# Tuning a nanobody against an HsdM methyltransferase

The target is an HsdM family class I SAM-dependent methyltransferase from Escherichia coli, possibly just one domain of it.

Target sequence: TKYDFILTNPPFGKKSGWDNIHIDTHYKGPNLDYYFLEHVIDSLAVNGKAAIILPERFLYDVSKECITLKDKIFQNYNLDCILSIPSGALLPYTAVKLCILFISNPGPTDRIFFYNLNNGEKYSRTNLSLINI

Starting nanobody, numbered sequentially along the chain: QVQLQESGGGLVQPGGSLRLSCSASGSNLSIIIMGWYRQALGKQRELVANIRLFGDTDYIDSVKGRFTISRDNAKNMVYLQMNSLKPEDTAVYFCNADPLFRGSSGSKNDYWGQGTQVTVSS

Nothing here is measured: every structure and every effect on binding is a computed prediction.

## 1. R52I

Does R52I leave the target more firmly bound than the starting design does?

Result: No, far less firmly, by prediction. The binder's R52, in CDR2, rests against Y60 on a target helix, and with isoleucine there the complex cannot be modelled reliably. Arginine's long, flat-tipped side chain probably suits that aromatic ring better than a short, branched one. The starting sequence remains the working design.

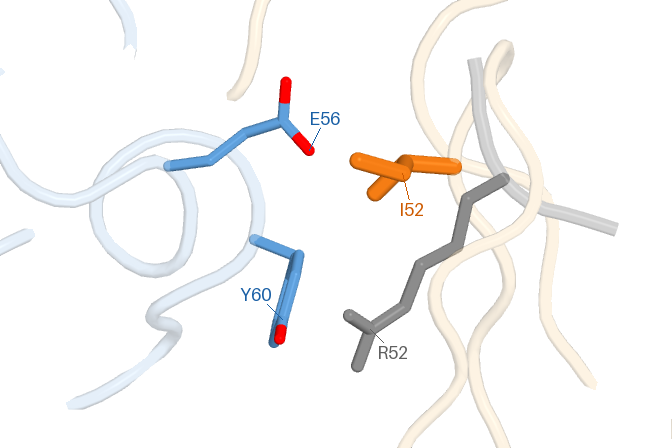
Close-up of R52I near target E56 and Y60, with the old side chain gray, the new one orange and target residues blue. Dashes in these pictures mark polar contacts in a single prediction; only those that persist from model to model count as bonds in the text.

## 2. L100W

Does L100W reduce the binder's affinity?

Result: Yes, predicted affinity decreases. In CDR3, L100 lies against target L59 and K70, while the tryptophan candidate finds no dependable placement. The double ring may fit poorly in a space that suits leucine, and it is not kept.

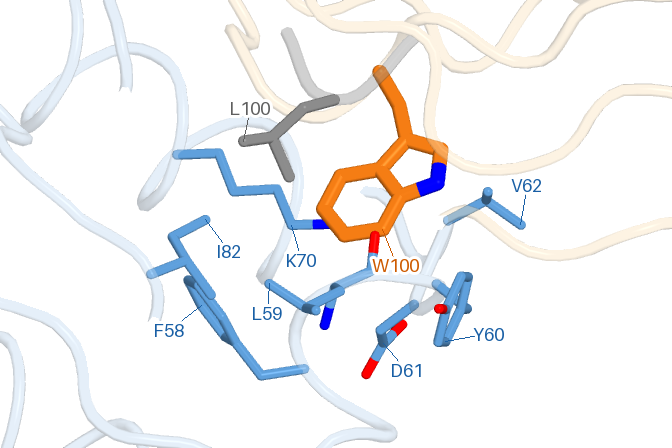
L100W laid onto the earlier pose, near target L59, Y60, K70 and I82.

## 3. L53R

Would L53R make the binder stick better?

Result: No, modelled binding is much worse. The CDR2 residue L53 touches F114 on a target strand, and arginine leaves the binder's position uncertain. Putting a long, charged side chain on this hydrophobic patch is a plausible cause. Leucine stays.

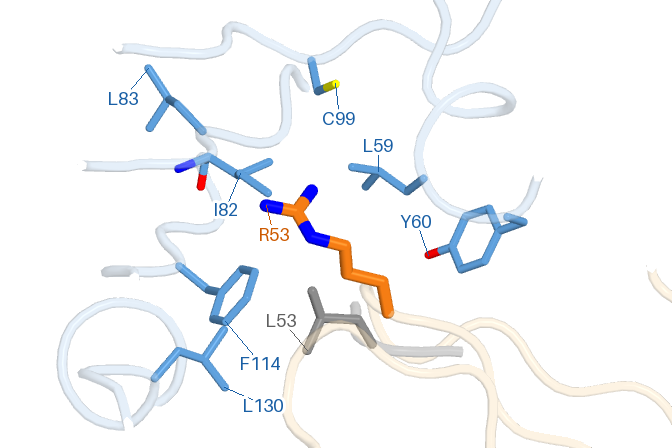
L53R laid onto the earlier pose, near target Y60, I82 and F114.

## 4. D98N + N109Y

Will the target be held less tightly after D98N + N109Y?

Result: No, it is predicted to be held more tightly. Both positions are in CDR3. D98 only grazes target V62, and N98, N109 and Y109 all lack a lasting contact. Elsewhere, the binder's L53 gains a backbone hydrogen bond to target Y60, and its framework N73 gains hydrogen bonds to target E121 and Y123, although binder F101 leaves target I112.

The benefit seems indirect, perhaps through loop shape or the removal of a negative charge, and neither mutation can be credited alone. Both enter the working design.

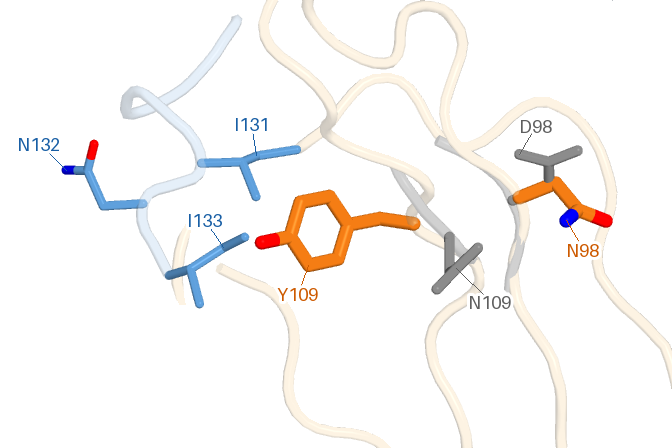
D98N + N109Y, with the old binder laid onto the new pose, near target I131, N132 and I133.

## 5. F54Y

What happens to binding with F54Y?

Result: It is expected to fall sharply. The CDR2 ring of F54 nestles among target E56, I82, S84 and N116. Tyrosine adds only a hydroxyl, yet no trustworthy complex emerges, which suggests that the site lacks room or a bonding partner for that group. Phenylalanine stays.

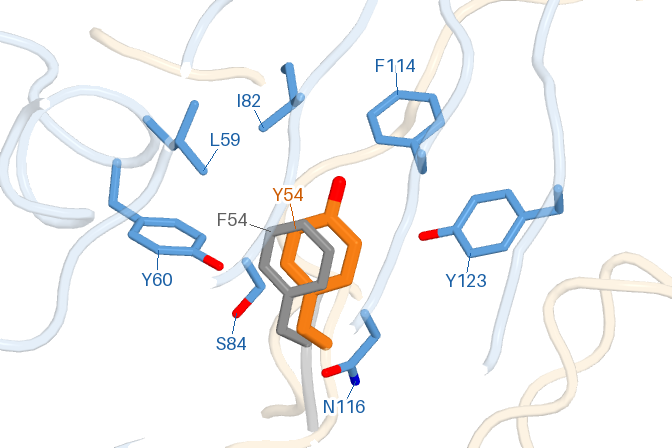
F54Y laid onto the earlier pose, near target I82, S84, F114 and N116.

## 6. G103F + S107R

Is the target bound more firmly with G103F + S107R than with the working design?

Result: No, the prediction is far weaker binding. In CDR3, the backbone of G103 hydrogen-bonds to target D71, while S107 has no regular partner. The candidate cannot be placed with confidence and is dropped. Glycine may allow a backbone shape that phenylalanine resists, but the added arginine could also be responsible.

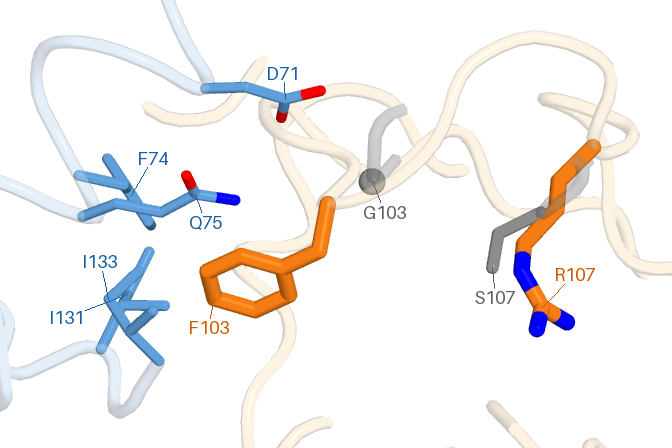
G103F + S107R near target D71, F74, Q75, I131 and I133.

## 7. L53W

Does L53W lower affinity?

Result: Yes, computed affinity drops. L53 touches target F114 and Y123 and bonds through its backbone to Y60. Tryptophan keeps F114 and forms a hydrogen bond to target S129, but gives up the other partners as the binder shifts. Binder I32 reaches target F114, while binder F54 loses target E56 and binder N73 loses its hydrogen bonds. The bulky ring seems to cost more than it adds, so leucine stays.

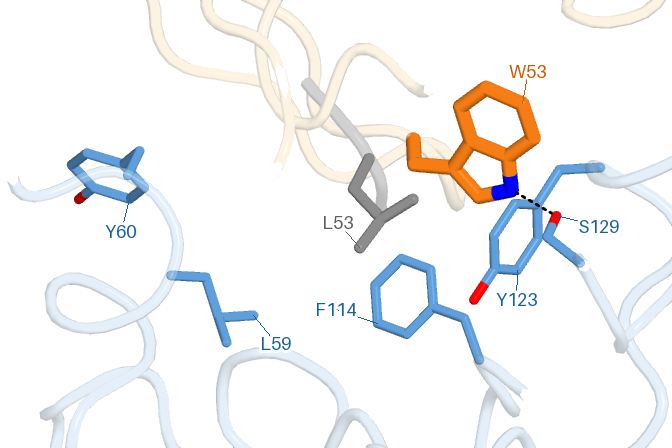
L53W near target Y60, F114, Y123 and S129.

## 8. I32T + R52S

Does I32T + R52S help the binder stick?

Result: No, predicted binding is far worse. I32 in CDR1 and R52 in CDR2 both lean on target Y60, and replacing them leaves no reliable binding arrangement. Smaller, polar side chains probably cover the ring poorly, though their separate effects are unknown. Neither is kept.

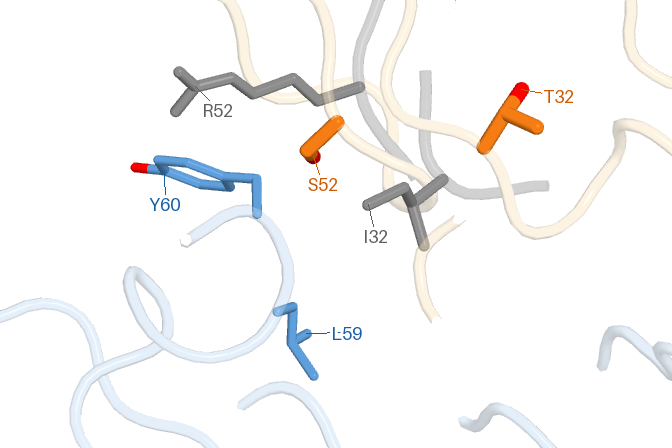
I32T + R52S near target L59 and Y60.

## 9. L100Y

Will L100Y loosen the binder's hold?

Result: Yes, greatly, in the model. L100 now sits against target L59 and F74, and with tyrosine the binder's placement becomes doubtful. As with tryptophan, a larger ring carrying a polar group appears ill suited to these greasy neighbors. The working design is unchanged.

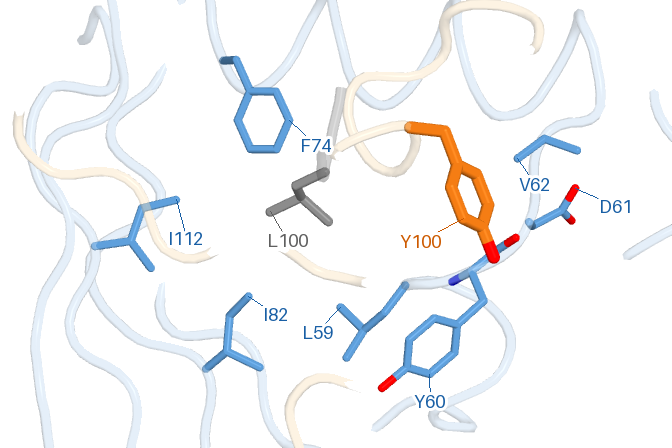
L100Y laid onto the earlier pose, near target L59, F74, I82 and I112.

## 10. I32T + L100F

What does I32T + L100F do to binding?

Result: Predicted binding goes down. F100 reaches target F58, L59, K70, L79, I82 and I112, but T32 only brushes target L59 and Y60, loosening the contact that isoleucine has with Y60. The binder shifts: its R102 forms a salt bridge with target D71, and its Y109 meets target V62 and I67. Meanwhile, the L53 backbone bond to target Y60, the F54 contact with target I82 and the N73 bond to target E121 disappear.

New contacts therefore do not guarantee a better design. Either mutation could account for the decline, and both are dropped.

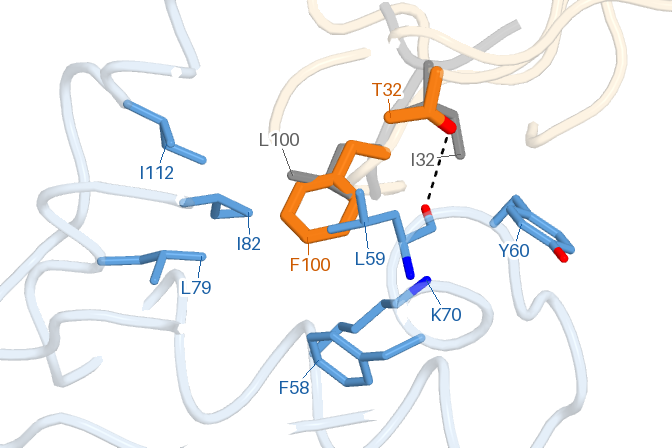
I32T + L100F near target F58, L59, Y60, K70, L79, I82 and I112.

## 11. L29G + R52W

Does L29G + R52W give a firmer grip than the working design?

Result: No, the modelled grip is much weaker. L29 in CDR1 just skims target R125 and T126, R52 lies against target Y60, and the candidate has no well-defined position on the target. Tryptophan may not reproduce arginine's fit, and glycine may make CDR1 too flexible. Neither is carried forward.

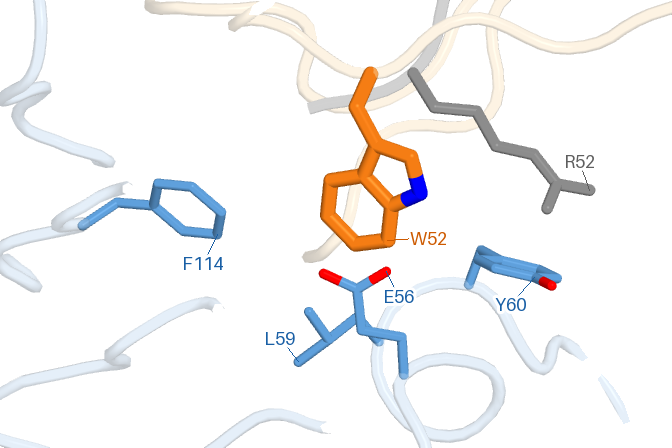
R52W near target E56, L59, Y60 and F114.

## 12. I32P + R52K

Does affinity decrease with I32P + R52K?

Result: Yes, it is predicted to decrease. K52 preserves arginine's contact with target Y60, but P32 retains little of isoleucine's. The binder moves, losing the hydrogen bonds from its L53 to target Y60 and from its N73 to target E121 and Y123. A long, positive side chain may partly stand in for arginine, though proline clouds the comparison. The pair is set aside.

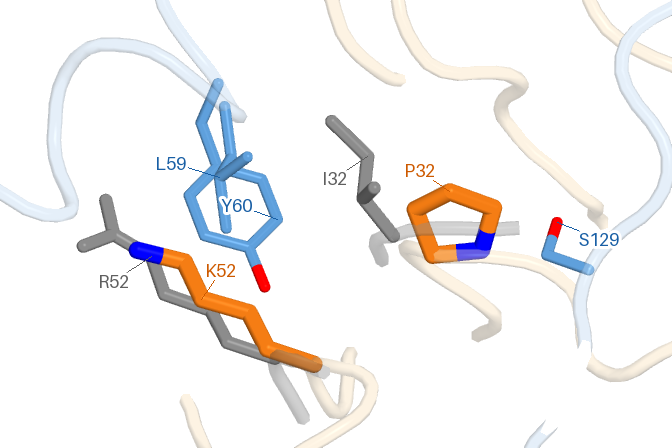
I32P + R52K near target L59, Y60 and S129.

## 13. D58N

Would D58N make the binder stick better?

Result: Yes, computed binding improves. Neither aspartate nor asparagine makes a persistent target contact at this CDR2 position, so contacts do not explain the gain. Removing a negative charge might help at a distance. D58N joins the working design.

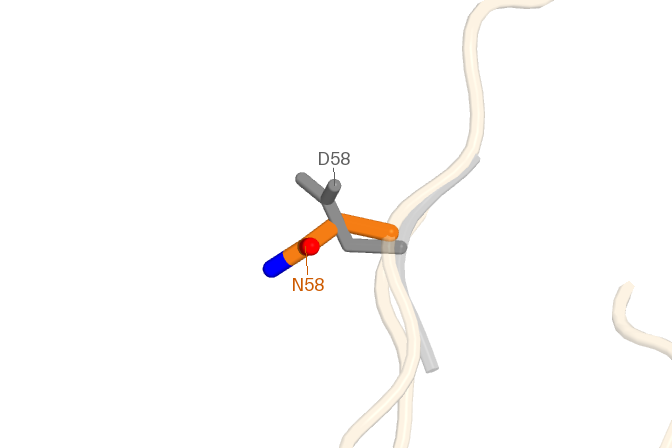
Close-up of D58N, with no target residue near enough to be drawn.

## 14. R52V + L100Y

Will the target be bound less tightly after R52V + L100Y?

Result: Yes, far less tightly, by prediction. R52 touches target Y60 and L100 touches target L59, and no convincing complex remains once both change. L100Y has already done badly alone, and valine resembles the isoleucine tried at 52, so either could be enough. Both are discarded.

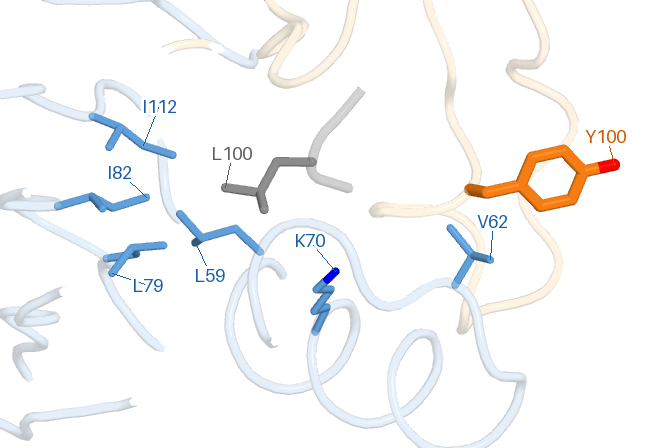
L100Y laid onto the earlier pose, near target L59, K70, L79, I82 and I112.

## 15. S30T

What happens to binding with S30T?

Result: It is expected to stay about the same. In CDR1, serine's hydrogen bond to target N127 gives way to threonine's contact with target F114. Binder F54 also loses target E56, and framework N76 loses target R125. The exchanges appear to balance, and the working design keeps serine.

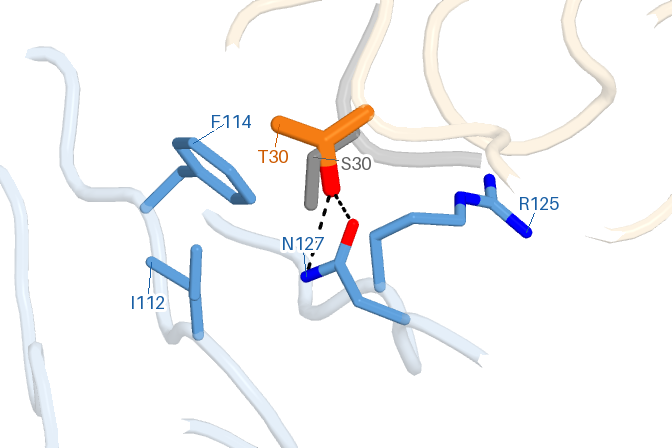
S30T near target I112, F114, R125 and N127.

## 16. L53I

Does L53I leave the target more firmly bound than the working design does?

Result: Yes, the prediction is firmer binding. Isoleucine keeps leucine's contact with target F114 but gives up Y123 and the backbone bond to Y60. The binder shifts so that its S30, I32 and F54 also meet F114. Its D56 moves away from the like charge of target E56, while its N73 loses target Y123 and R125.

A compact, branched hydrophobic residue seems to let the loops gather around F114, a benefit that neither arginine nor tryptophan delivers. L53I is kept.

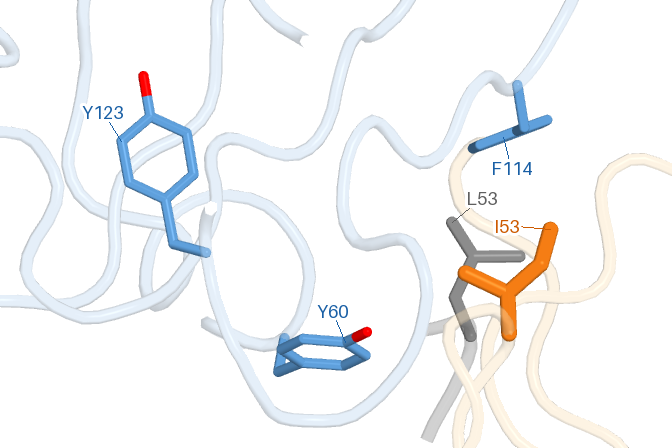
L53I near target Y60, F114 and Y123.

## What the predictions favor

The best design carries L53I + D58N + D98N + N109Y. It is predicted to bind far better than the start, with moderate confidence in the modelled interface.

Final sequence: QVQLQESGGGLVQPGGSLRLSCSASGSNLSIIIMGWYRQALGKQRELVANIRIFGDTNYIDSVKGRFTISRDNAKNMVYLQMNSLKPEDTAVYFCNANPLFRGSSGSKYDYWGQGTQVTVSS

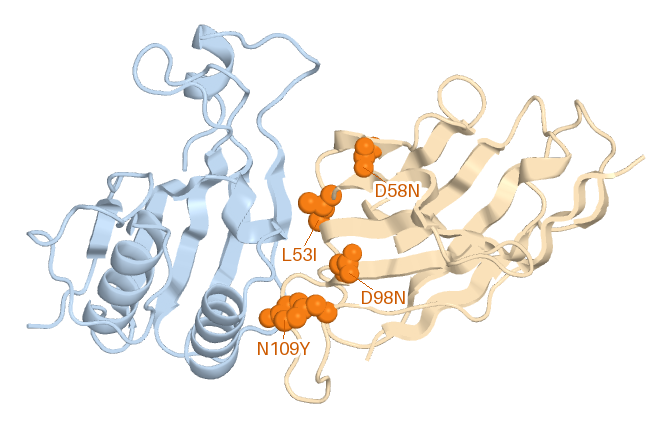
The final complex, with the target pale blue, the binder pale orange and the side chains that differ from the start as orange spheres.

The predictions favor a mostly hydrophobic interface. Around target Y60, they favor binder I32, I33 and the long, positive R52. Around target F114, they favor compact isoleucine at binder position 53, serine or threonine at 30, and phenylalanine at 54, whose ring also reaches target E56, I82, S84 and N116.

In CDR3, the preferred L100 meets target L59 and K70, and the unvaried F101 lies among target K70, I73, F74, L79 and I112. Binder R102 pairs with target D71 and joins binder Y109 against target I67. Away from the contacts, neutral asparagine is favored over aspartate at binder 58, and at 98 when accompanied by Y109.

The predictions argue against replacing the binder's R52, putting charge or bulk at 53, adding a hydroxyl at 54, or placing tryptophan or tyrosine at 100. Changes to binder L29, I32, G103 and S107, along with phenylalanine at 100, also call for caution, although they are tested only in pairs.